Binder variants against a DUF6922 domain-containing protein

A tyrosine, offering both an aromatic ring and a hydroxyl group, sits among the leucines and phenylalanines of a largely helical site on the target, a DUF6922 domain-containing protein from Bacteroidaceae. The binder is a 68-residue minibinder with two helices joined by a loop.

Target sequence: METFGHKVLEEVPDLKEELKSPTKMTGLEKVSPSLLWEYNLDNFDWEEMSRIVIQRVCERGHLSDFYAILKLYGYSRIREIIKDKIKCFYHSNDLLFACYLFDIDVKEAAAYNHVEKRYKILDDL

Starting binder sequence: SKEEEKERAREQYVINLRELKQLAKKIFKIFFSAEELSEEVDKEVERILQRMHSILKENEKYIDIIMQ

In silico complex, binder last:
Amino acid sequence: METFGHKVLEEVPDLKEELKSPTKMTGLEKVSPSLLWEYNLDNFDWEEMSRIVIQRVCERGHLSDFYAILKLYGYSRIREIIKDKIKCFYHSNDLLFACYLFDIDVKEAAAYNHVEKRYKILDDL
Amino acid sequence: SKEEEKERAREQYVINLRELKQLAKKIFKIFFSAEELSEEVDKEVERILQRMHSILKENEKYIDIIMQ
């Protein structure tokens, strides 16, 4: 029986940490400015602000936004930031989405503490 | 009964998690594939992402039922 918190992938052998370039798609490789509406993007440090950028793409992004952050940060770094640095998502299911998409055990994610009470009922079989 | 409703919600929740896992595997294969990206692949990825969001939203309703 599948239970809450199970990792999506058991093994990722011989795969590169950085994804193939999305430039072969529509050529869209920018994060949509609407996801970061409260920031002045003219003077925006994309490296220092990686946590909020990744969070917003996971919460509201479309495919082109995901390719943009994969190109900006790389798969491995996105995964690390979701797991260790994002302490809360807007909705609880945003955490689940991010974790399934980036192969993270939900219970190991920093944001799990904010959803643990709600999801812990699924552990009592 | 209320307990029967909760049990059906638990069962459907698990079924939905299995689908979610399969959808994520498809996305993962695309992200790490040497295969060329195309408009048809982009459409399929968008469809999968939308389905994943729908499943997660549906499962929040099942959690609400279980918590009753």
């Amino acid at each position: 029986m599948e239970t809450f918190g199970h990792k999506v992938l058991e093994e990722v052998p011989d795969l590169k940490e950085e994804l193939k370039s999305p430039t072969k798609m529509t050529g869209l490789e920018k994060v949509s400015p609407s996801l970061l509406w409260e920031y002045n993007l003219d003077n925006f440090d994309w490296e220092e602000m990686s946590r909020i950028v990744i969070q917003r793409v996971c919460e509201r992004g479309h495919l082109s936004d995901f390719y943009a952050i994969l190109k900006l940060y790389g798969y491995s770094r996105i995964r690390e930031i979701i797991k260790d640095k994002i302490k809360c998502f807007y909705h609880s299911n945003d955490l689940l989405f991010a974790c399934y998409l980036f192969d993270i055990d939900v219970k190991e994610a920093a944001a799990y503490n904010h959803v643990e009470k709600r999801y812990k009922i699924l552990d009592d079989l | 009964s209320k307990e029967e409703e909760k049990e059906r919600a638990r069962e459907q929740y698990v079924i939905n998690l299995r689908e979610l896992k399969q959808l994520a595997k498809k996305i993962f294969k695309i992200f790490f594939s040497a295969e060329e990206l195309s408009e048809e692949v982009d459409k399929e990825v968008e469809r999968i992402l939308q389905r994943m969001h729908s499943i997660l939203k549906e499962n929040e309703k099942y959690i609400d039922i279980i918590m009753q």

All structures and binding changes come from a model's prediction of each variant's interface, and none is measured. Each trial edits the running best, initially the starting binder, and only improvements are carried forward.

In trial 1, the binder bearing Phe32→Ser/Leu56→Ala is predicted to fall far short of the running best. Phe32 on helix 1 originally meets target Leu15 and Tyr75, and Leu56 on helix 2 meets target Asn93, Leu96 and Phe97. The variant cannot be placed reliably, perhaps because both edits remove hydrophobic surface.

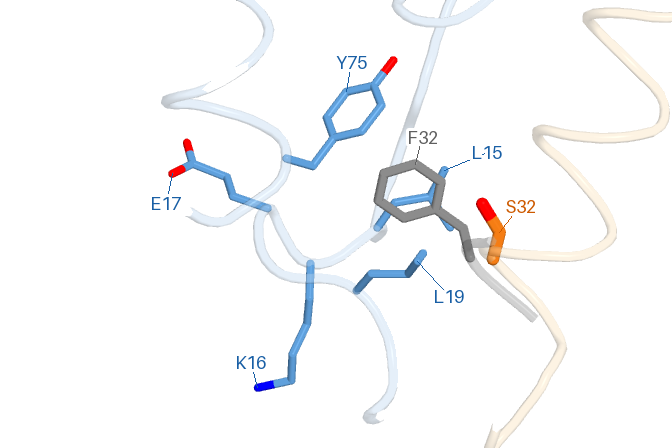
Phe32→Ser, overlaid on the earlier pose near target Leu15 and Tyr75, with the old side chain gray, the new one orange and target residues blue. Here and below, any dashes link polar atoms that lie close in one sampled model; the text counts only contacts that most of the models share.

With Leu17→Pro/Leu20→Lys in trial 2, predicted affinity falls steeply. Both helix 1 leucines lie by target Tyr100, Leu17 only grazing it, and the variant's position is uncertain. Proline may disrupt the helix, while lysine may put a charge into a nonpolar contact.

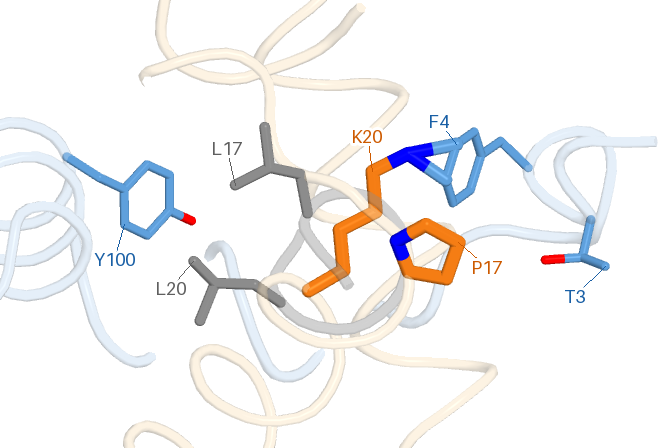
Leu17→Pro/Leu20→Lys with target Thr3, Phe4 and Tyr100.

Under His53→Tyr/Asp64→Gln in trial 3, modelled affinity goes down sharply. On helix 2, His53 rests against target Phe97, and Asp64 forms a salt bridge with target Arg118. No dependable complex emerges, and the larger ring, the lost charge or both could be responsible.

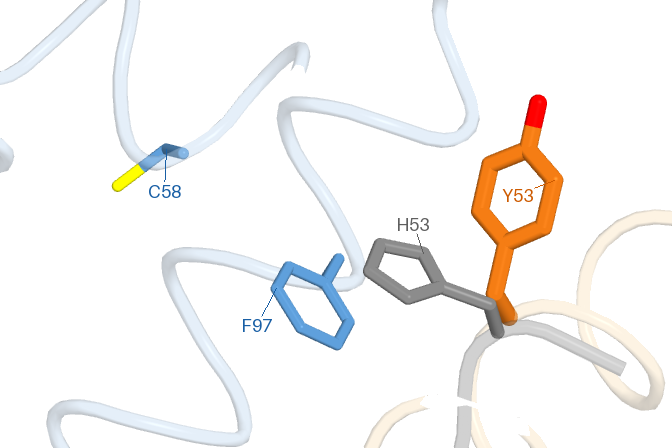
His53→Tyr with target Cys58 and Phe97.

In trial 4, the prediction for Ala24→Ile places it far below the running best. The helix 1 alanine fits against target Val8 and Tyr100. The variant has no clear binding mode, suggesting too little room for a branched side chain.

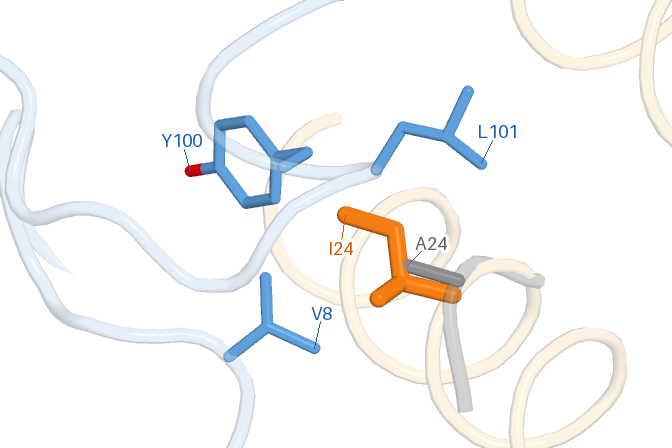
Ala24→Ile, overlaid on the earlier pose near target Val8, Tyr100 and Leu101.

The Val14→Met/Phe31→Asp variant of trial 5 is predicted to be the weaker binder. The binder shifts, and its residue 14 trades target Glu2 for Leu125. Phe31, late in helix 1, lies against target Leu19, Tyr67 and Leu70, whereas aspartate finds no lasting partner, probably because a carboxylate suits this hydrophobic patch poorly.

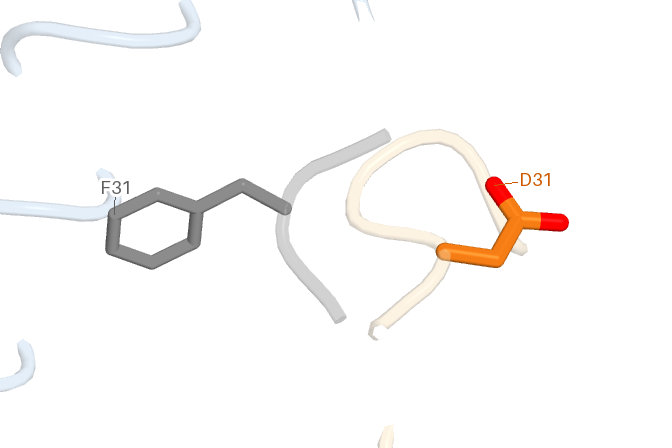
Phe31→Asp, with the old binder overlaid on the new pose.

In trial 6, the binder bearing Glu60→Trp greatly underperforms the running best in the prediction. Glu60 on helix 2 forms a salt bridge and a backbone hydrogen bond with target Arg118, and hydrogen-bonds to target Tyr119. Tryptophan touches both and hydrogen-bonds to target Asn93, but its bulky, neutral ring apparently cannot replace the acid.

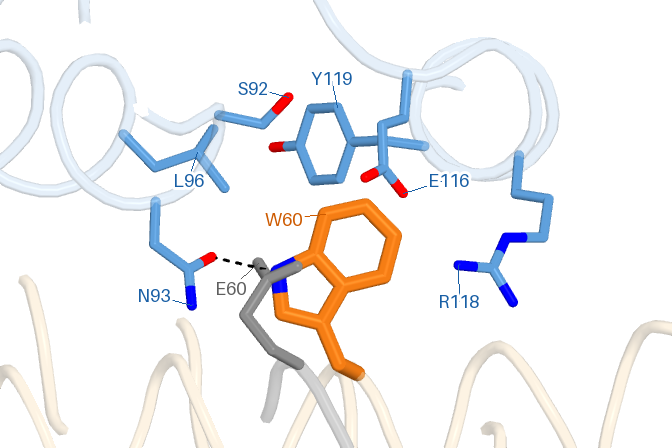
Glu60→Trp with target Asn93, Arg118 and Tyr119.

With Ala34→Leu in trial 7, computed affinity stays about where it was. This loop alanine has no persistent contact, and leucine only brushes target Lys24. The edit is not kept.

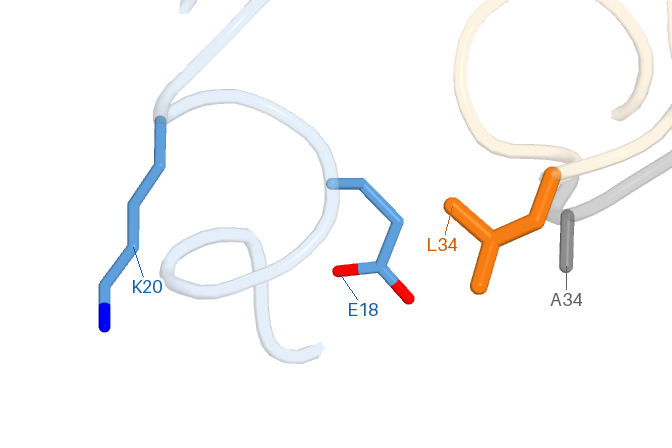
Ala34→Leu with target Glu18 and Lys20.

Under Asp42→Pro in trial 8, predicted affinity goes down. Both side chains meet target Leu63, while elsewhere binder Phe32 loses target Leu15 and other helix 1 contacts form. Proline lacks a backbone amide hydrogen and may distort the early part of helix 2.

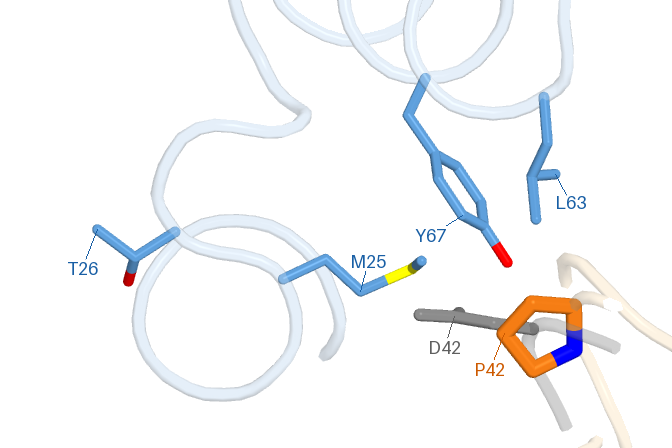
Asp42→Pro with target Leu63 and Tyr67.

In trial 9, modelling places Val45→Leu above the running best. This helix 2 position keeps its contact with target Leu63, which binder Leu49 now also reaches. The longer side chain plausibly fills the space more snugly, and Leu45 is carried forward.

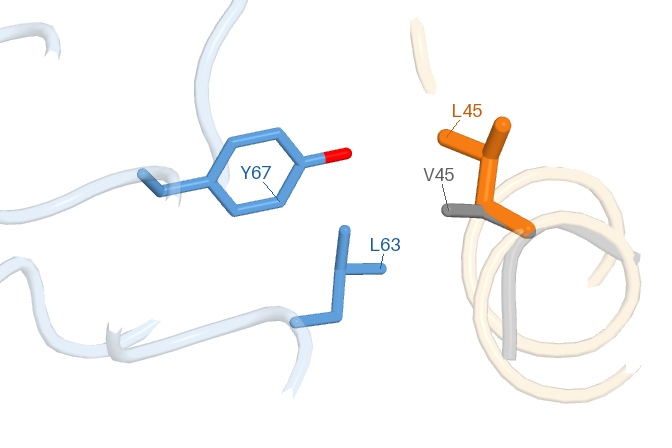
Val45→Leu with target Leu63 and Tyr67.

The Leu49→Ile variant of trial 10 is expected to bind more weakly than the running best. From helix 2, leucine spans target Leu63, Phe97 and Leu101, but isoleucine retains only Phe97. Branching nearer the backbone seems to limit its reach.

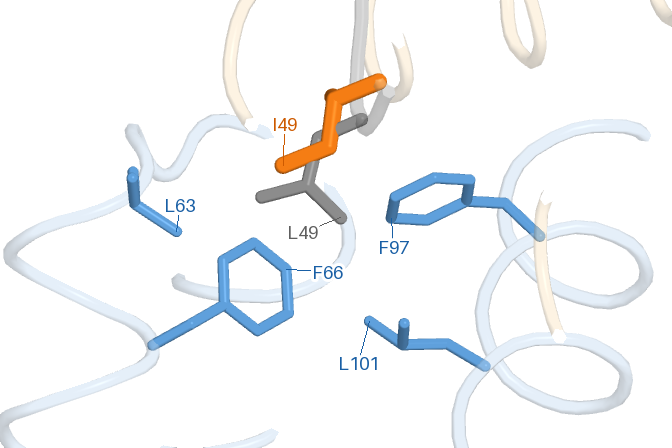
Leu49→Ile with target Leu63, Phe97 and Leu101.

In trial 11, the binder bearing Asp42→Glu is predicted to underperform the running best. Asp42 at this stage touches target Leu63 and hydrogen-bonds to target Tyr67. Glutamate loses that bond and only skims Leu63, so length appears to matter even when charge is preserved.

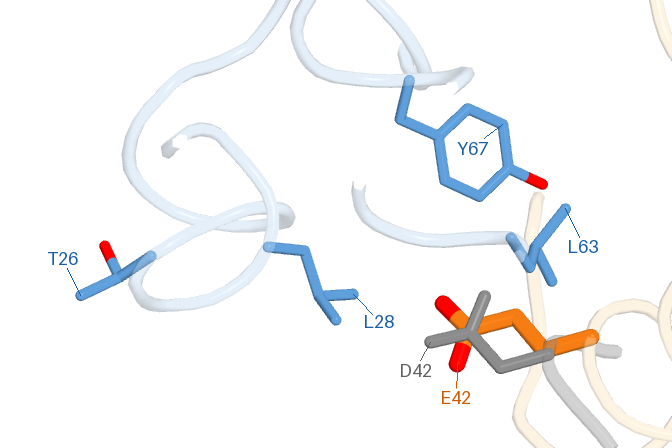
Asp42→Glu with target Leu63 and Tyr67.

With Leu49→Ile/Glu60→Asp in trial 12, modelled affinity is essentially unchanged. Ile49 again reaches only target Phe97. Asp60 keeps the salt bridge and backbone hydrogen bond with target Arg118 but gives up target Ser92, Asn93 and Tyr119, while binder Leu56 gains a backbone hydrogen bond to Asn93. Since Leu49→Ile alone is unfavorable, aspartate may offset its cost. Neither edit is kept.

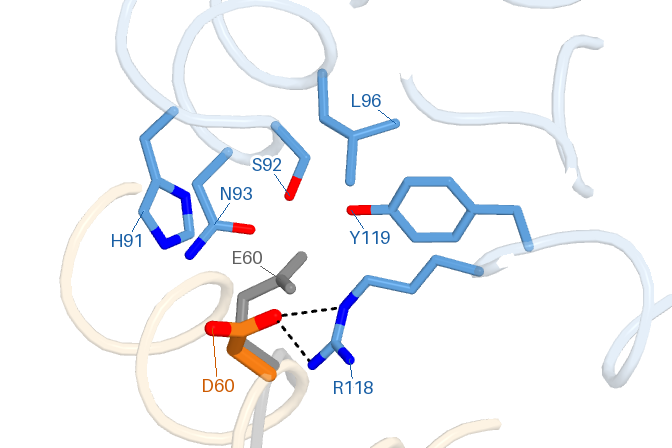
Glu60→Asp with target Asn93, Arg118 and Tyr119.

Under Tyr13→Leu/Leu17→His in trial 13, predicted affinity goes up. Where Leu17 scarcely reaches target Tyr100, histidine lies against it, hydrogen-bonds to it and also meets target Leu125. Leu13, a turn earlier, keeps target Leu122 but loses Leu125. The binder resettles, bringing its Ala24, Phe28 and Met52 against target Leu101, Leu70 and Tyr100, respectively. The new hydrogen bond may contribute, though neither edit is tested alone. Both are carried forward.

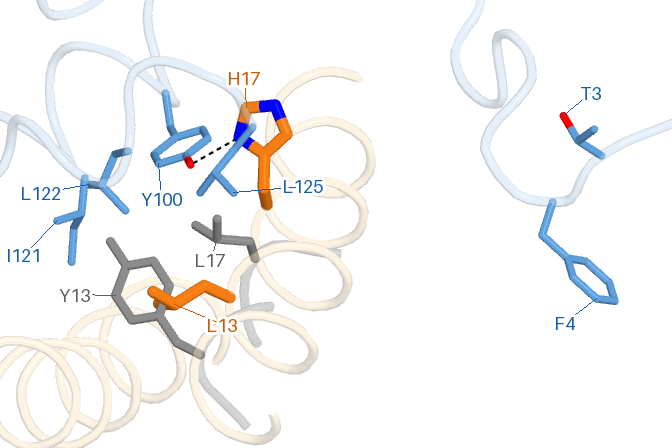
Tyr13→Leu/Leu17→His with target Tyr100, Leu122 and Leu125.

In trial 14, the prediction puts Leu20→Met/Phe32→Glu below the running best. Methionine preserves the contact with target Tyr100. Phe32 by now has no stable partner, whereas glutamate reaches target Leu15 and Lys16. However, the binder moves, its His17 losing target Leu125 and its Asp42 losing target Leu63 and Tyr67, which may outweigh the gains.

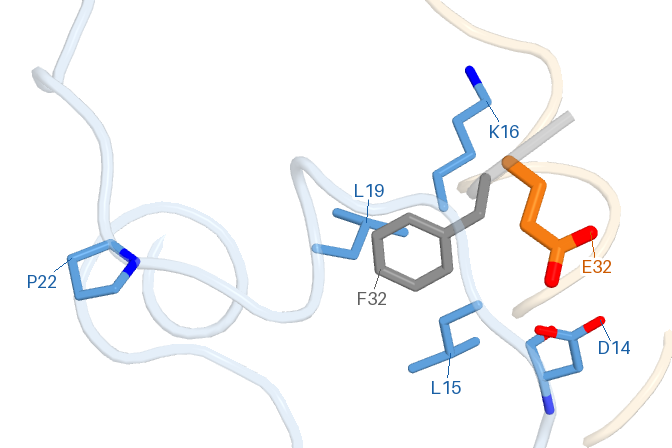
Phe32→Glu with target Leu15 and Lys16.

The Leu20→Phe/Leu37→Tyr variant of trial 15 is computed to be much the weaker binder. Loop residue 37 leaves target Tyr67 for Lys24. Phe20 stays on target Tyr100, but in the altered pose binder His17 loses both its packing and its hydrogen bond there. Either larger ring could be displacing the binder.

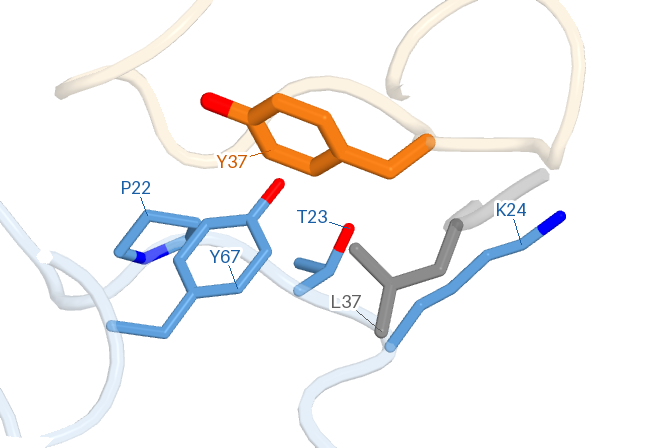
Leu37→Tyr near target Lys24 and Tyr67, with the old binder overlaid on the new pose.

In trial 16, the binder bearing Ile27→Lys is predicted to perform far worse than the running best. Both side chains reach from helix 1 to target Leu101, and lysine adds a hydrogen bond to its backbone. Yet the pose changes, parting binder His17, Ala24 and Phe28 from target Leu125, Leu101 and Leu70, respectively. A charge is probably costly in these nonpolar surroundings.

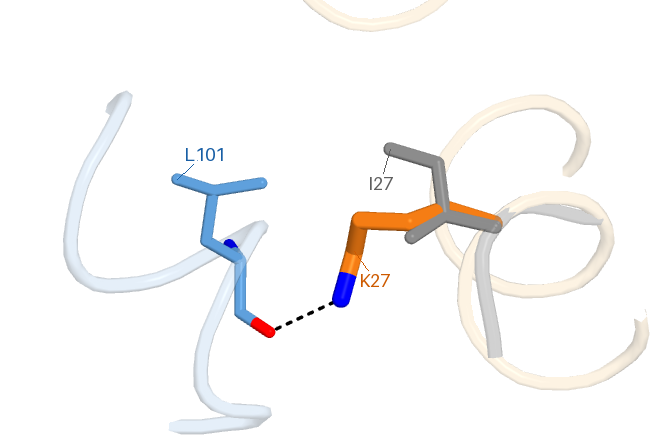
Ile27→Lys near target Leu101, with the old binder overlaid on the new pose.

With Lys25→Tyr/Glu46→Leu in trial 17, expected affinity remains about the same. Lys25 on helix 1 has no regular partner, while tyrosine meets target Phe4, Lys7, Val8 and Glu11. On helix 2, Leu46 touches target Leu63 more lightly than glutamate does, and elsewhere binder Phe28 loses target Leu70. Gains and losses may cancel, and neither edit is kept.

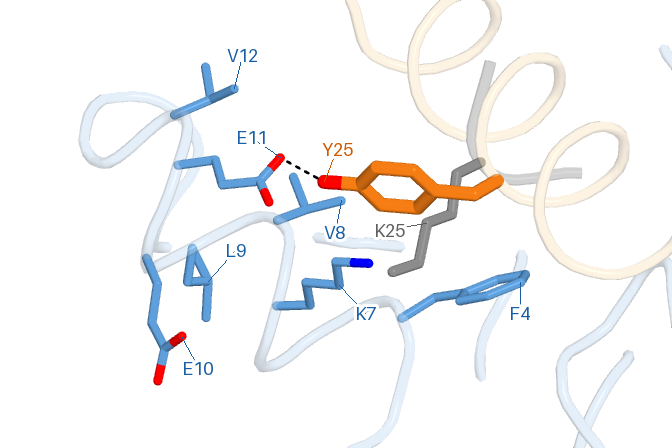
Lys25→Tyr with target Phe4, Lys7, Val8 and Glu11.

The best design overall carries Tyr13→Leu/Leu17→His/Val45→Leu. It is predicted to bind far better than the starting binder, and its interface is modelled with confidence.

Final binder sequence: SKEEEKERAREQLVINHRELKQLAKKIFKIFFSAEELSEEVDKELERILQRMHSILKENEKYIDIIMQ

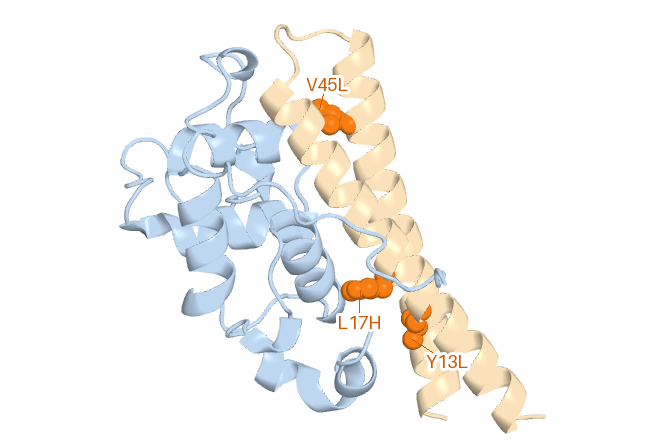
The final complex, with the target pale blue, the binder pale orange and side chains that differ from the start as orange spheres.

Against this target, the predictions favor a closely fitted hydrophobic face. On binder helix 1, Leu20, a small Ala24, Ile27 and the aromatic Phe28 and Phe31 cover the region around target Tyr67, Leu70, Tyr100 and Leu101. On helix 2, leucines at 45, 49 and 56 join Met52 in covering target Leu63 and Phe97. The favored polar groups are histidine at 17 for target Tyr100 (together with leucine at 13), a short aspartate at 42 for target Tyr67, and an acid at 60 for target Arg118. Single edits argue against bulk at binder positions 24 and 60, lysine at 27, proline or glutamate at 42, and isoleucine on its own at 49. Paired edits suggest, less directly, avoiding proline within helix 1 and charges on the hydrophobic face.